A tryptophan in a surface loop is the most distinctive residue of the site we'll be looking at. It belongs to our target, the hydrogenase 2 maturation protease from Collinsella, and our binder is a helical miniprotein of 81 residues. Every structure and binding effect I describe comes from computation, and none has been measured.

Here is the target: MDVSIICVGNEWQLDDGFGPAVARHLLEEWSWPESVAVLDRGVMGYNIVPDLANCDFALVVDALDGTGHAPGTVLEFAPEDMAVSEGIMSLHDVRFADVLATAQLMGTRCAGGWCFGVQVERLGRGALDRGLSAPVAAAVEPCARAVVAYTRERLGMQITPR

And here is the starting binder: SEEIKRLEEAREYIYKELNEHMKKIVDSQKEMEENREEFKKNPKLKEGKELGLELQIKALKEIEKLAIQVEKLLKEAEAAQ

Modelled complex:
Amino acid sequence: MDVSIICVGNEWQLDDGFGPAVARHLLEEWSWPESVAVLDRGVMGYNIVPDLANCDFALVVDALDGTGHAPGTVLEFAPEDMAVSEGIMSLHDVRFADVLATAQLMGTRCAGGWCFGVQVERLGRGALDRGLSAPVAAAVEPCARAVVAYTRERLGMQITPR
Amino acid sequence: SEEIKRLEEAREYIYKELNEHMKKIVDSQKEMEENREEFKKNPKLKEGKELGLELQIKALKEIEKLAIQVEKLLKEAEAAQ
Repeated sequence: MDVSIICVGNEWQLDDGFGPAVARHLLEEWSWPESVAVLDRGVMGYNIVPDLANCDFALVVDALDGTGHAPGTVLEFAPEDMAVSEGIMSLHDVRFADVLATAQLMGTRCAGGWCFGVQVERLGRGALDRGLSAPVAAAVEPCARAVVAYTRERLGMQITPR
Repeated sequence: SEEIKRLEEAREYIYKELNEHMKKIVDSQKEMEENREEFKKNPKLKEGKELGLELQIKALKEIEKLAIQVEKLLKEAEAAQ
């Protein structure tokens, strides 16, 4: 089984840097088999379709707003989860479910995925700056551990600490 | 200044993202034009390519807003020196 772990977001938009931060944490703290790719892909669009073509299953790490949960809460959901996908969950217009469905129309190898998202605290109106808010920064390690747990326990991959 | 240096770094990142997304759009449009007859024979593939282009344009528009914003902030920061 090949797995793509796709971390998305813009590090220059405060809490939207969560995905990139999780990607760095995953690469720094864990050893990954060649069949698992940990990827920082910036703003998600059609640009991740090749990553879906190179895996059987995809994990996505994203920043969310409007979840109704406290800042720093990490949520897990299927791409098709209607409660999460009702138009207020991702900070971006393009969602993973949209890209996956599009890729499947084209015959992608990827059969499905799982999403991890943090509820943000700061949606900067005009601040182009780095830096996660305290609650979102504190969520990086727990989210990374959840990604590792999913990969190990649900996907059967062998992941070891560095 | 530190603010100008920070904003110049953000601009470099934003334009790299912009150029990468724009290239995907251009490549997709070219592929669809060059393979028009094959796409007519495979309606699901054609639909997927069309939706993919729409998604890439949405992502590009988001990045374009950031590019406009960073240029505005740089002009303001430079004027304040």

The binder's helix 1 runs past that tryptophan, W12, toward the target's V43 and N47. Helix 2 reaches from the target's L105 and M106, past Y46 and H92, to L128. All mutations are in the binder, and each variant is compared with the best design so far, which I'll call the parent sequence.

## E9G

Binding-wise, the E9G variant is predicted to be about unchanged. The binder's E9, in helix 1, lies against the target's W12 and forms a salt bridge with its R130. Glycine gives up the bridge and only grazes the tryptophan, which suggests that this ion pair contributes little. We keep the parent sequence.

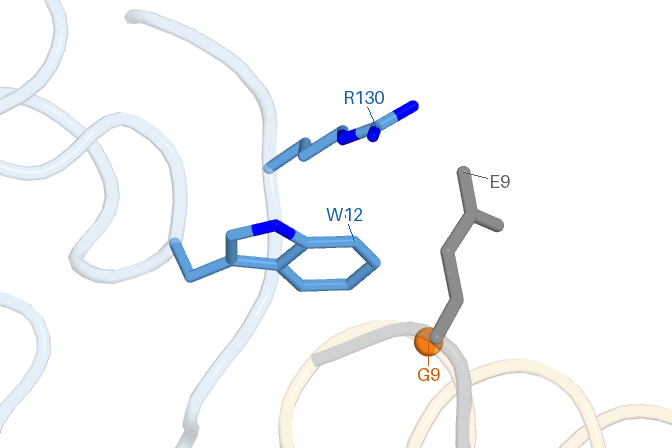
Here is E9G beside the target's W12 and R130, with the old side chain gray, the new one orange and target residues blue, as in all the close-ups. Only one of the repeated predictions is pictured each time, with dashes for its possible hydrogen bonds; some don't hold up in repeat predictions, and the text doesn't count them.

## L7V + G48Q + L51Y

Engineered into the parent sequence, L7V + G48Q + L51Y greatly loosens predicted binding. Beforehand, the binder's L7 brushes the target's L128, while G48 and L51, in helix 2, sit lightly by the target's T102 and L105. Afterward, the complex can't be modelled with confidence. Larger side chains at 48 and 51 may crowd that target helix, but we can't single out a mutation. None is kept.

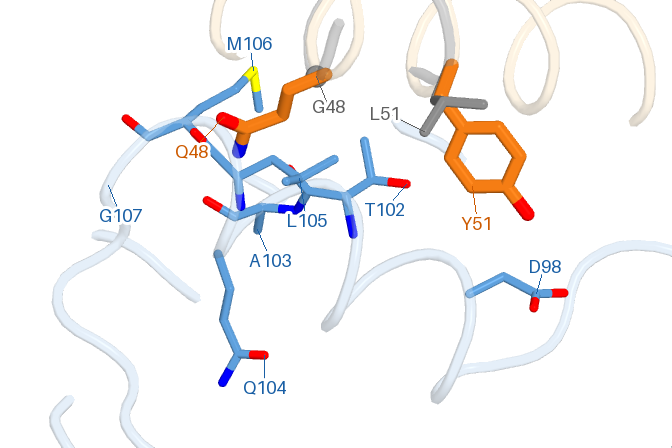
G48Q and L51Y are laid onto the earlier pose, near the target's T102, L105 and M106.

## E62D

Next comes E62D, and predicted affinity for the target worsens. The binder's E62, in helix 2, rests against the target's H92 and hydrogen bonds to it. The shorter aspartate loses that histidine and bonds to the backbone of the target's D93, close to its negative side chain. Lost reach and charge repulsion plausibly both play a part. Glutamate stays.

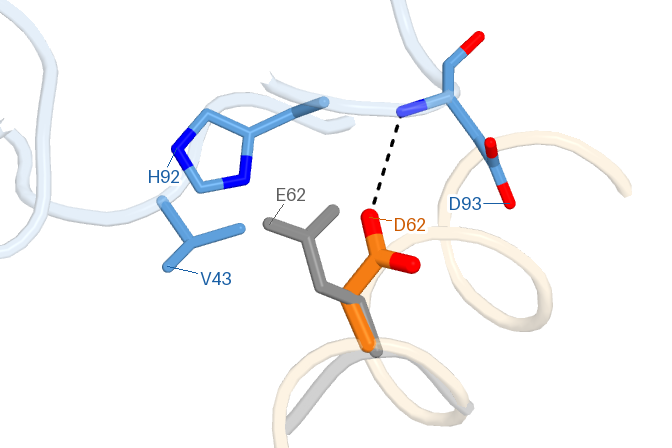
E62D appears with the target's V43, H92 and D93.

## L53I

The expectation is that L53I strengthens binding. Neither leucine nor isoleucine at this helix 2 position makes a lasting contact with the target. Elsewhere, the binder's K24 comes to lie against the target's Y46. The branched side chain might adjust how the binder's helices sit together, but the contacts don't really explain the gain. L53I joins the parent sequence.

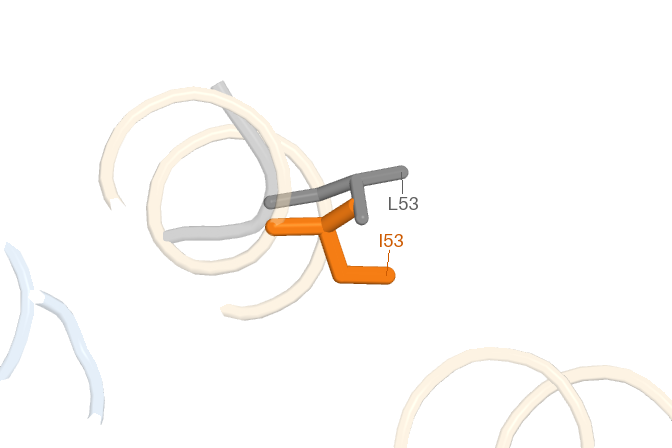
L53I is shown with no target residue near enough to draw.

## L55P

Let's talk about L55P. It is predicted to hurt binding badly. The binder's L55, in helix 2, nestles against the target's V94, D98 and V99, a good use for a hydrophobic side chain. With proline, the binder takes a different pose, and position 55 ends up by the target's G42. Proline lacks both leucine's reach and the backbone NH a helix needs, so either loss could be responsible. We leave it behind.

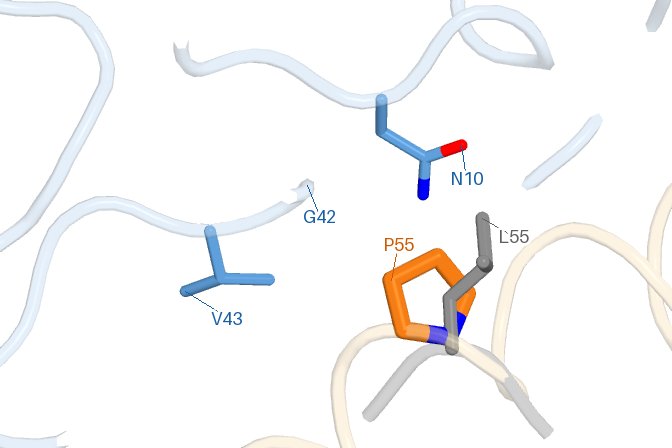
For L55P, the old binder is laid onto the new pose, beside the target's N10, G42 and V43.

## K24V

The K24V mutant is classed, by prediction, as affinity-enhancing. In helix 1, the binder's lysine lies against the target's Y46. Valine touches the neighboring N47 instead, and the binder's H21 now reaches N47 as well. A compact, uncharged side chain may let this part of the helix settle more snugly. We carry K24V forward.

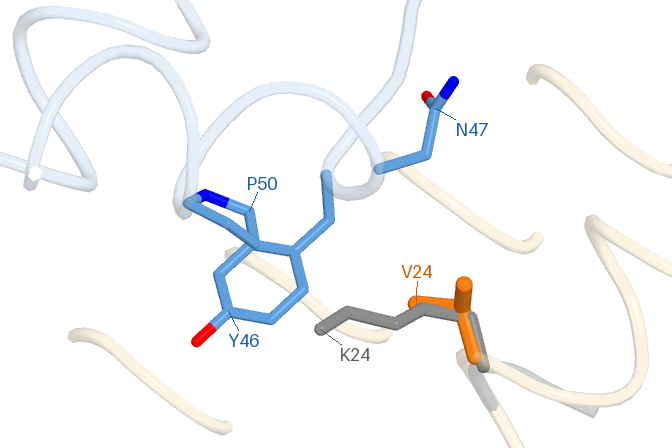
K24V is seen with the target's Y46, N47 and P50.

## Q56L

In modelled binding, the Q56L variant is severely impaired. The binder's Q56, in helix 2, touches the target's Y46 and hydrogen bonds to the backbone of Y46 and N47. Leucine keeps the touch but has no amide to make those bonds. The binder's H21 and V24 also lose the target's N47, and its K49 loses a hydrogen bond to Y46. I infer that glutamine holds this neighborhood in register, and it stays.

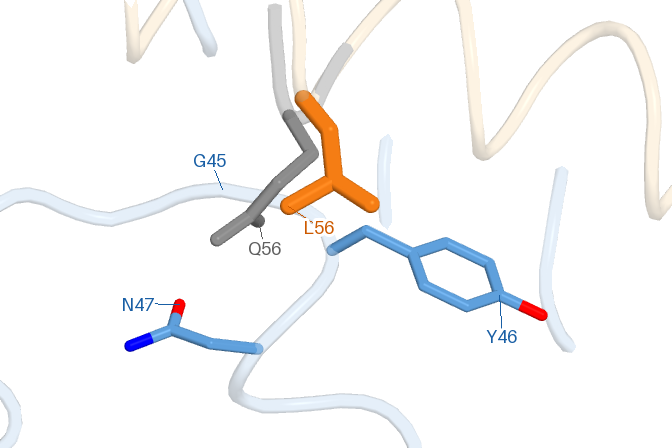
Q56L is drawn with the target's G45, Y46 and N47.

## E54K

Introduced into the parent sequence, E54K roughly preserves predicted binding. Neither the glutamate nor the lysine, in helix 2, has any persistent contact with the target. That is probably why a full charge reversal goes unnoticed. The parent sequence stands.

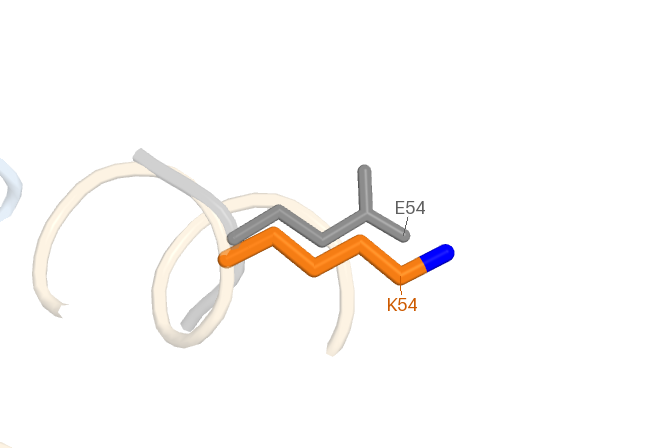
E54K is shown without target residues, as none lies close enough.

## Q69S

Now Q69S, where computed affinity is about maintained. The binder's Q69, in helix 2, hydrogen bonds to the backbone of the target's G126 and leans on its L128. The short serine loses the bond and only skims the leucine. Compare position 56: a glutamine's bond to target backbone can apparently be dispensable in one place and important in another. We don't adopt the serine.

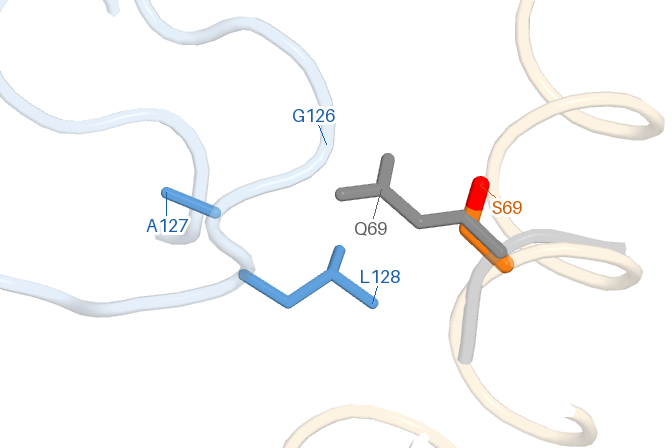
Q69S sits beside the target's G126, A127 and L128.

## E9D + Q56L + L73H

The prediction is that E9D + Q56L + L73H weakens binding sharply. The binder's D9 still meets the target's W12 but loses the bridge to R130. Its H73 touches the target's L128, as leucine did, although the binder's I14 slips off that residue. Position 56 again loses its hydrogen bonds to the target backbone. Q56L alone gives a large drop, so it could account for this one, and we learn little about its companions. All are set aside.

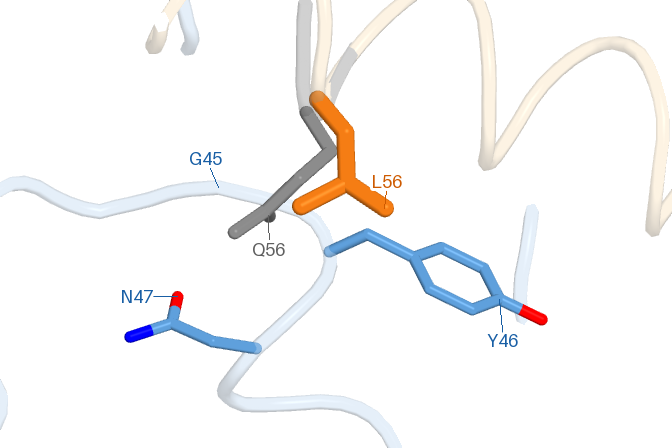
Q56L, from this combination, appears with the target's G45, Y46 and N47.

## E17Q + E47D + I63R

Let's turn to E17Q + E47D + I63R, which is expected to do serious harm to binding. In helix 1, the binder's E17 hydrogen bonds to the backbone of the target's V43, whereas glutamine hardly reaches it. In helix 2, the shorter D47 largely withdraws from the target's L105, and R63 puts a long, charged side chain where isoleucine met V43. The binder's H21 loses its bond to the V43 backbone too. Disruption around that valine is a reasonable suspect, though no mutation is isolated. The parent sequence remains.

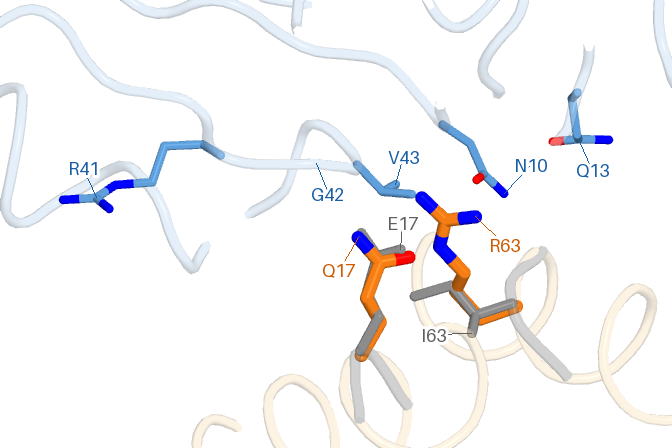
E17Q and I63R are shown with the target's N10, Q13, R41, G42 and V43.

## A59Y

For A59Y, the computed verdict is strongly affinity-reducing. The binder's A59, in helix 2, sits just within reach of the target's V43, M44, G45 and V94. Tyrosine presses against V43, and contacts shift far away: the binder's Y13 gains the target's G9 and N10, while its E47 loses L105 and its K49 loses the hydrogen bond to Y46. The ring probably wedges the surfaces out of alignment, so a light contact needn't mean spare room. Alanine stays.

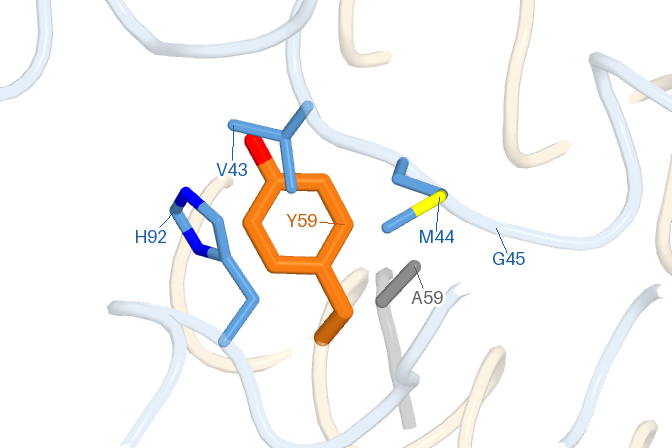
A59Y is drawn among the target's V43, M44, G45 and H92.

## R6K

As for binding, the R6K variant is modelled as essentially unchanged. The binder's R6, early in helix 1, touches the target's W12, forms a salt bridge with D129 and hydrogen bonds to the L128 backbone. Lysine keeps all but the backbone bond, so a long, positive side chain seems sufficient. With nothing gained, we keep arginine.

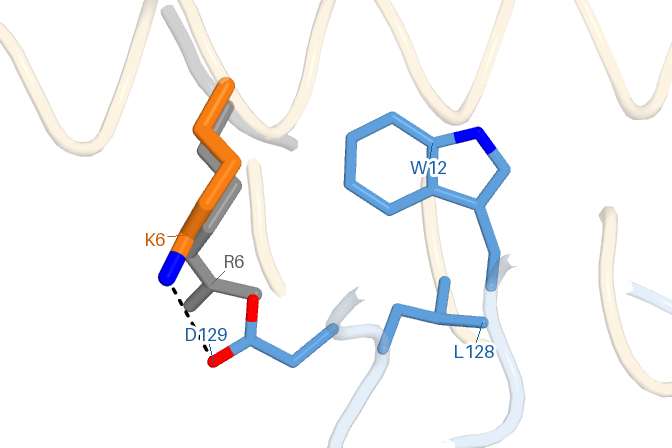
R6K appears beside the target's W12, L128 and D129.

## E9I

Built into the parent sequence, E9I leaves predicted binding about where it was. Isoleucine lies against the target's W12, as the binder's glutamate does, but can't pair with R130. Together with the glycine result, this suggests that position 9 needs neither charge nor bulk. Glutamate remains.

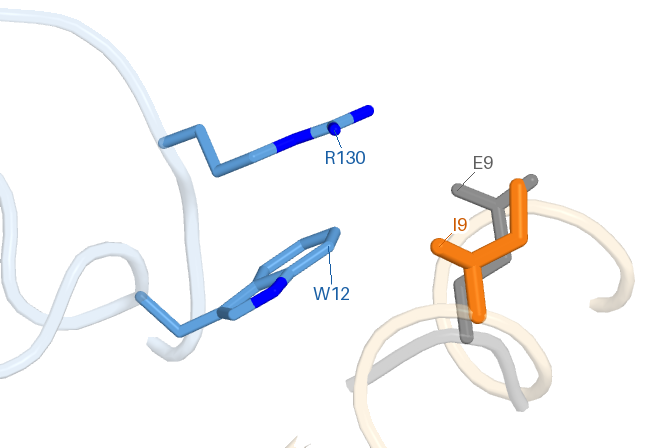
E9I is seen with the target's W12 and R130.

## S28A + E62K + L66D

With S28A + E62K + L66D, predicted affinity improves. In helix 1, the binder's residue 28 just brushes the target's Y46, before and after. In helix 2, E62 hydrogen bonds to the target's H92 but also sits near the like charge of D93. Lysine trades that bond for a salt bridge with the target's D16, while touching V43 and H92. The binder's L66 simply lies against the target's Q13, whereas aspartate hydrogen bonds to Q13 and N10, and the binder's Q69 now bonds to Q13 too.

A better match to this polar, acidic patch is an attractive explanation, but we can't divide the credit. All three mutations enter the parent sequence.

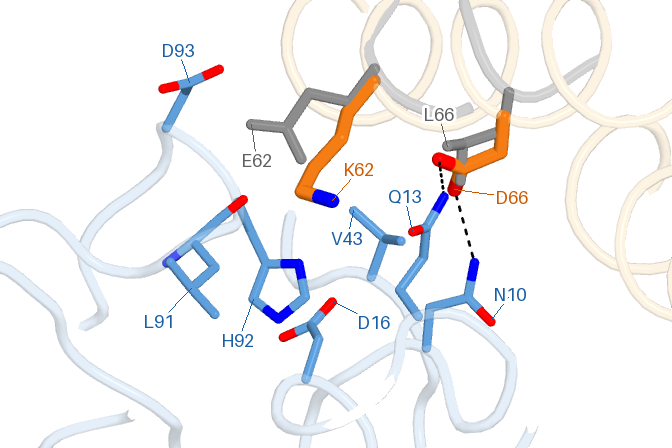
E62K and L66D are shown with target residues including N10, Q13, D16, H92 and D93.

## I14T

Our expectation for I14T is that binding stays much the same. The binder's I14, in helix 1, lies against the target's L128, which the smaller, more polar threonine scarcely reaches. The binder's E17 and Q69 also lose hydrogen bonds, to the target's V43 backbone and Q13 respectively. Perhaps the other hydrophobic residues around L128 provide enough cover. We keep isoleucine.

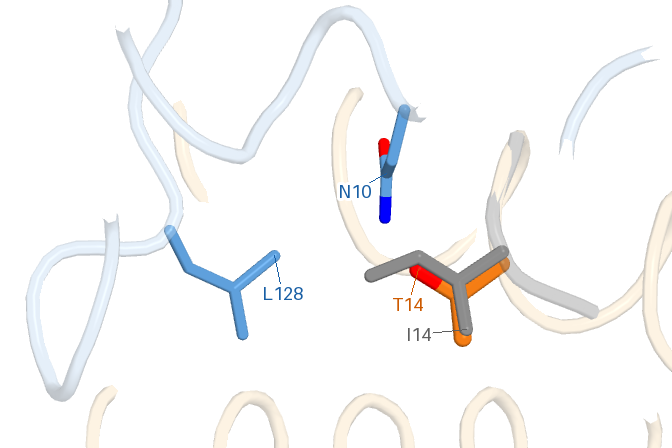
I14T is drawn with the target's N10 and L128.

## E47K + Q56P + K62A

Let's consider E47K + Q56P + K62A. It cuts predicted binding substantially. The binder's K47 makes only glancing contact with the target's L105, and A62 gives up the bridge to the target's D16 along with its other contacts. P56 still touches the target's Y46, but loses the hydrogen bonds to the target backbone and probably strains helix 2. That echoes Q56L, though any of these mutations could contribute. We take none forward.

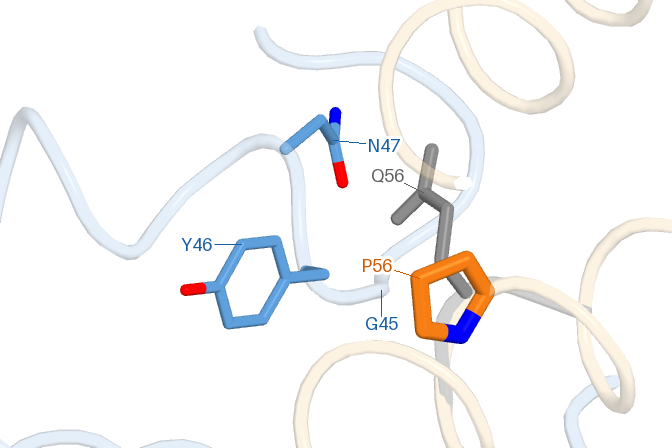
Q56P appears with the target's G45, Y46 and N47.

## L45V

The L45V mutant comes out as roughly affinity-neutral in the prediction. Leucine and valine at this helix 2 position both rest against the target's M106, so a smaller hydrophobic group seems adequate. The binder's E17 again loses its bond to the target's V43 backbone without evident cost, so that bond alone is unlikely to explain the earlier drop involving E17Q. Leucine stays.

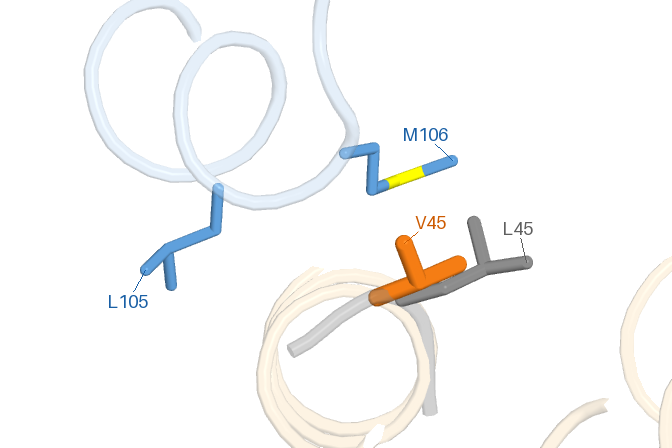
L45V sits beside the target's L105 and M106.

## What this target wants

The best design overall carries K24V + S28A + L53I + E62K + L66D. It is predicted to bind far better than the start, with a confidently modelled interface.

Here is its sequence: SEEIKRLEEAREYIYKELNEHMKVIVDAQKEMEENREEFKKNPKLKEGKELGIELQIKALKKIEKDAIQVEKLLKEAEAAQ

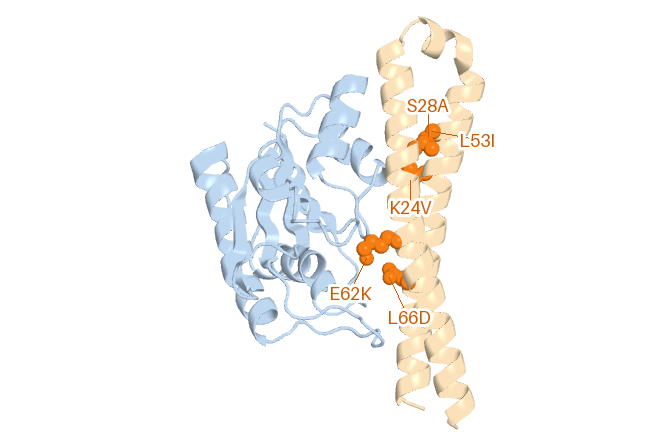
The whole final complex has the target in pale blue, the binder in pale orange and the side chains that differ from the start as orange spheres.

The predictions favor a binder anchored by helix 2. They call for glutamine at 56 to hydrogen bond to the target's Y46 and N47 backbone, a small residue at 59 beside the target's V43, and leucine at 55 against its V94 and V99. They prefer valine to lysine at 24, and isoleucine to leucine at 53, the latter for unclear reasons. Facing the target's N10, Q13 and D16, they favor lysine at 62 and aspartate at 66, on evidence that comes jointly with alanine at 28.

In the model, the binder's A10 and Y13 cover the target's W12, its L7, I14, V70 and L73 surround L128, and its H21 and I63 meet V43, though most of these are never changed alone. Position 6 accepts arginine or lysine opposite the target's D129, and positions 9, 14, 45, 54 and 69 tolerate the individual substitutions we've seen.

What the predictions disfavor is proline in the middle of helix 2, loss of the amide at 56, a large ring at 59 and aspartate at 62 beside the target's D93. More tentatively, they warn against added bulk at 48 and 51, and against disturbing the residues around the target's V43.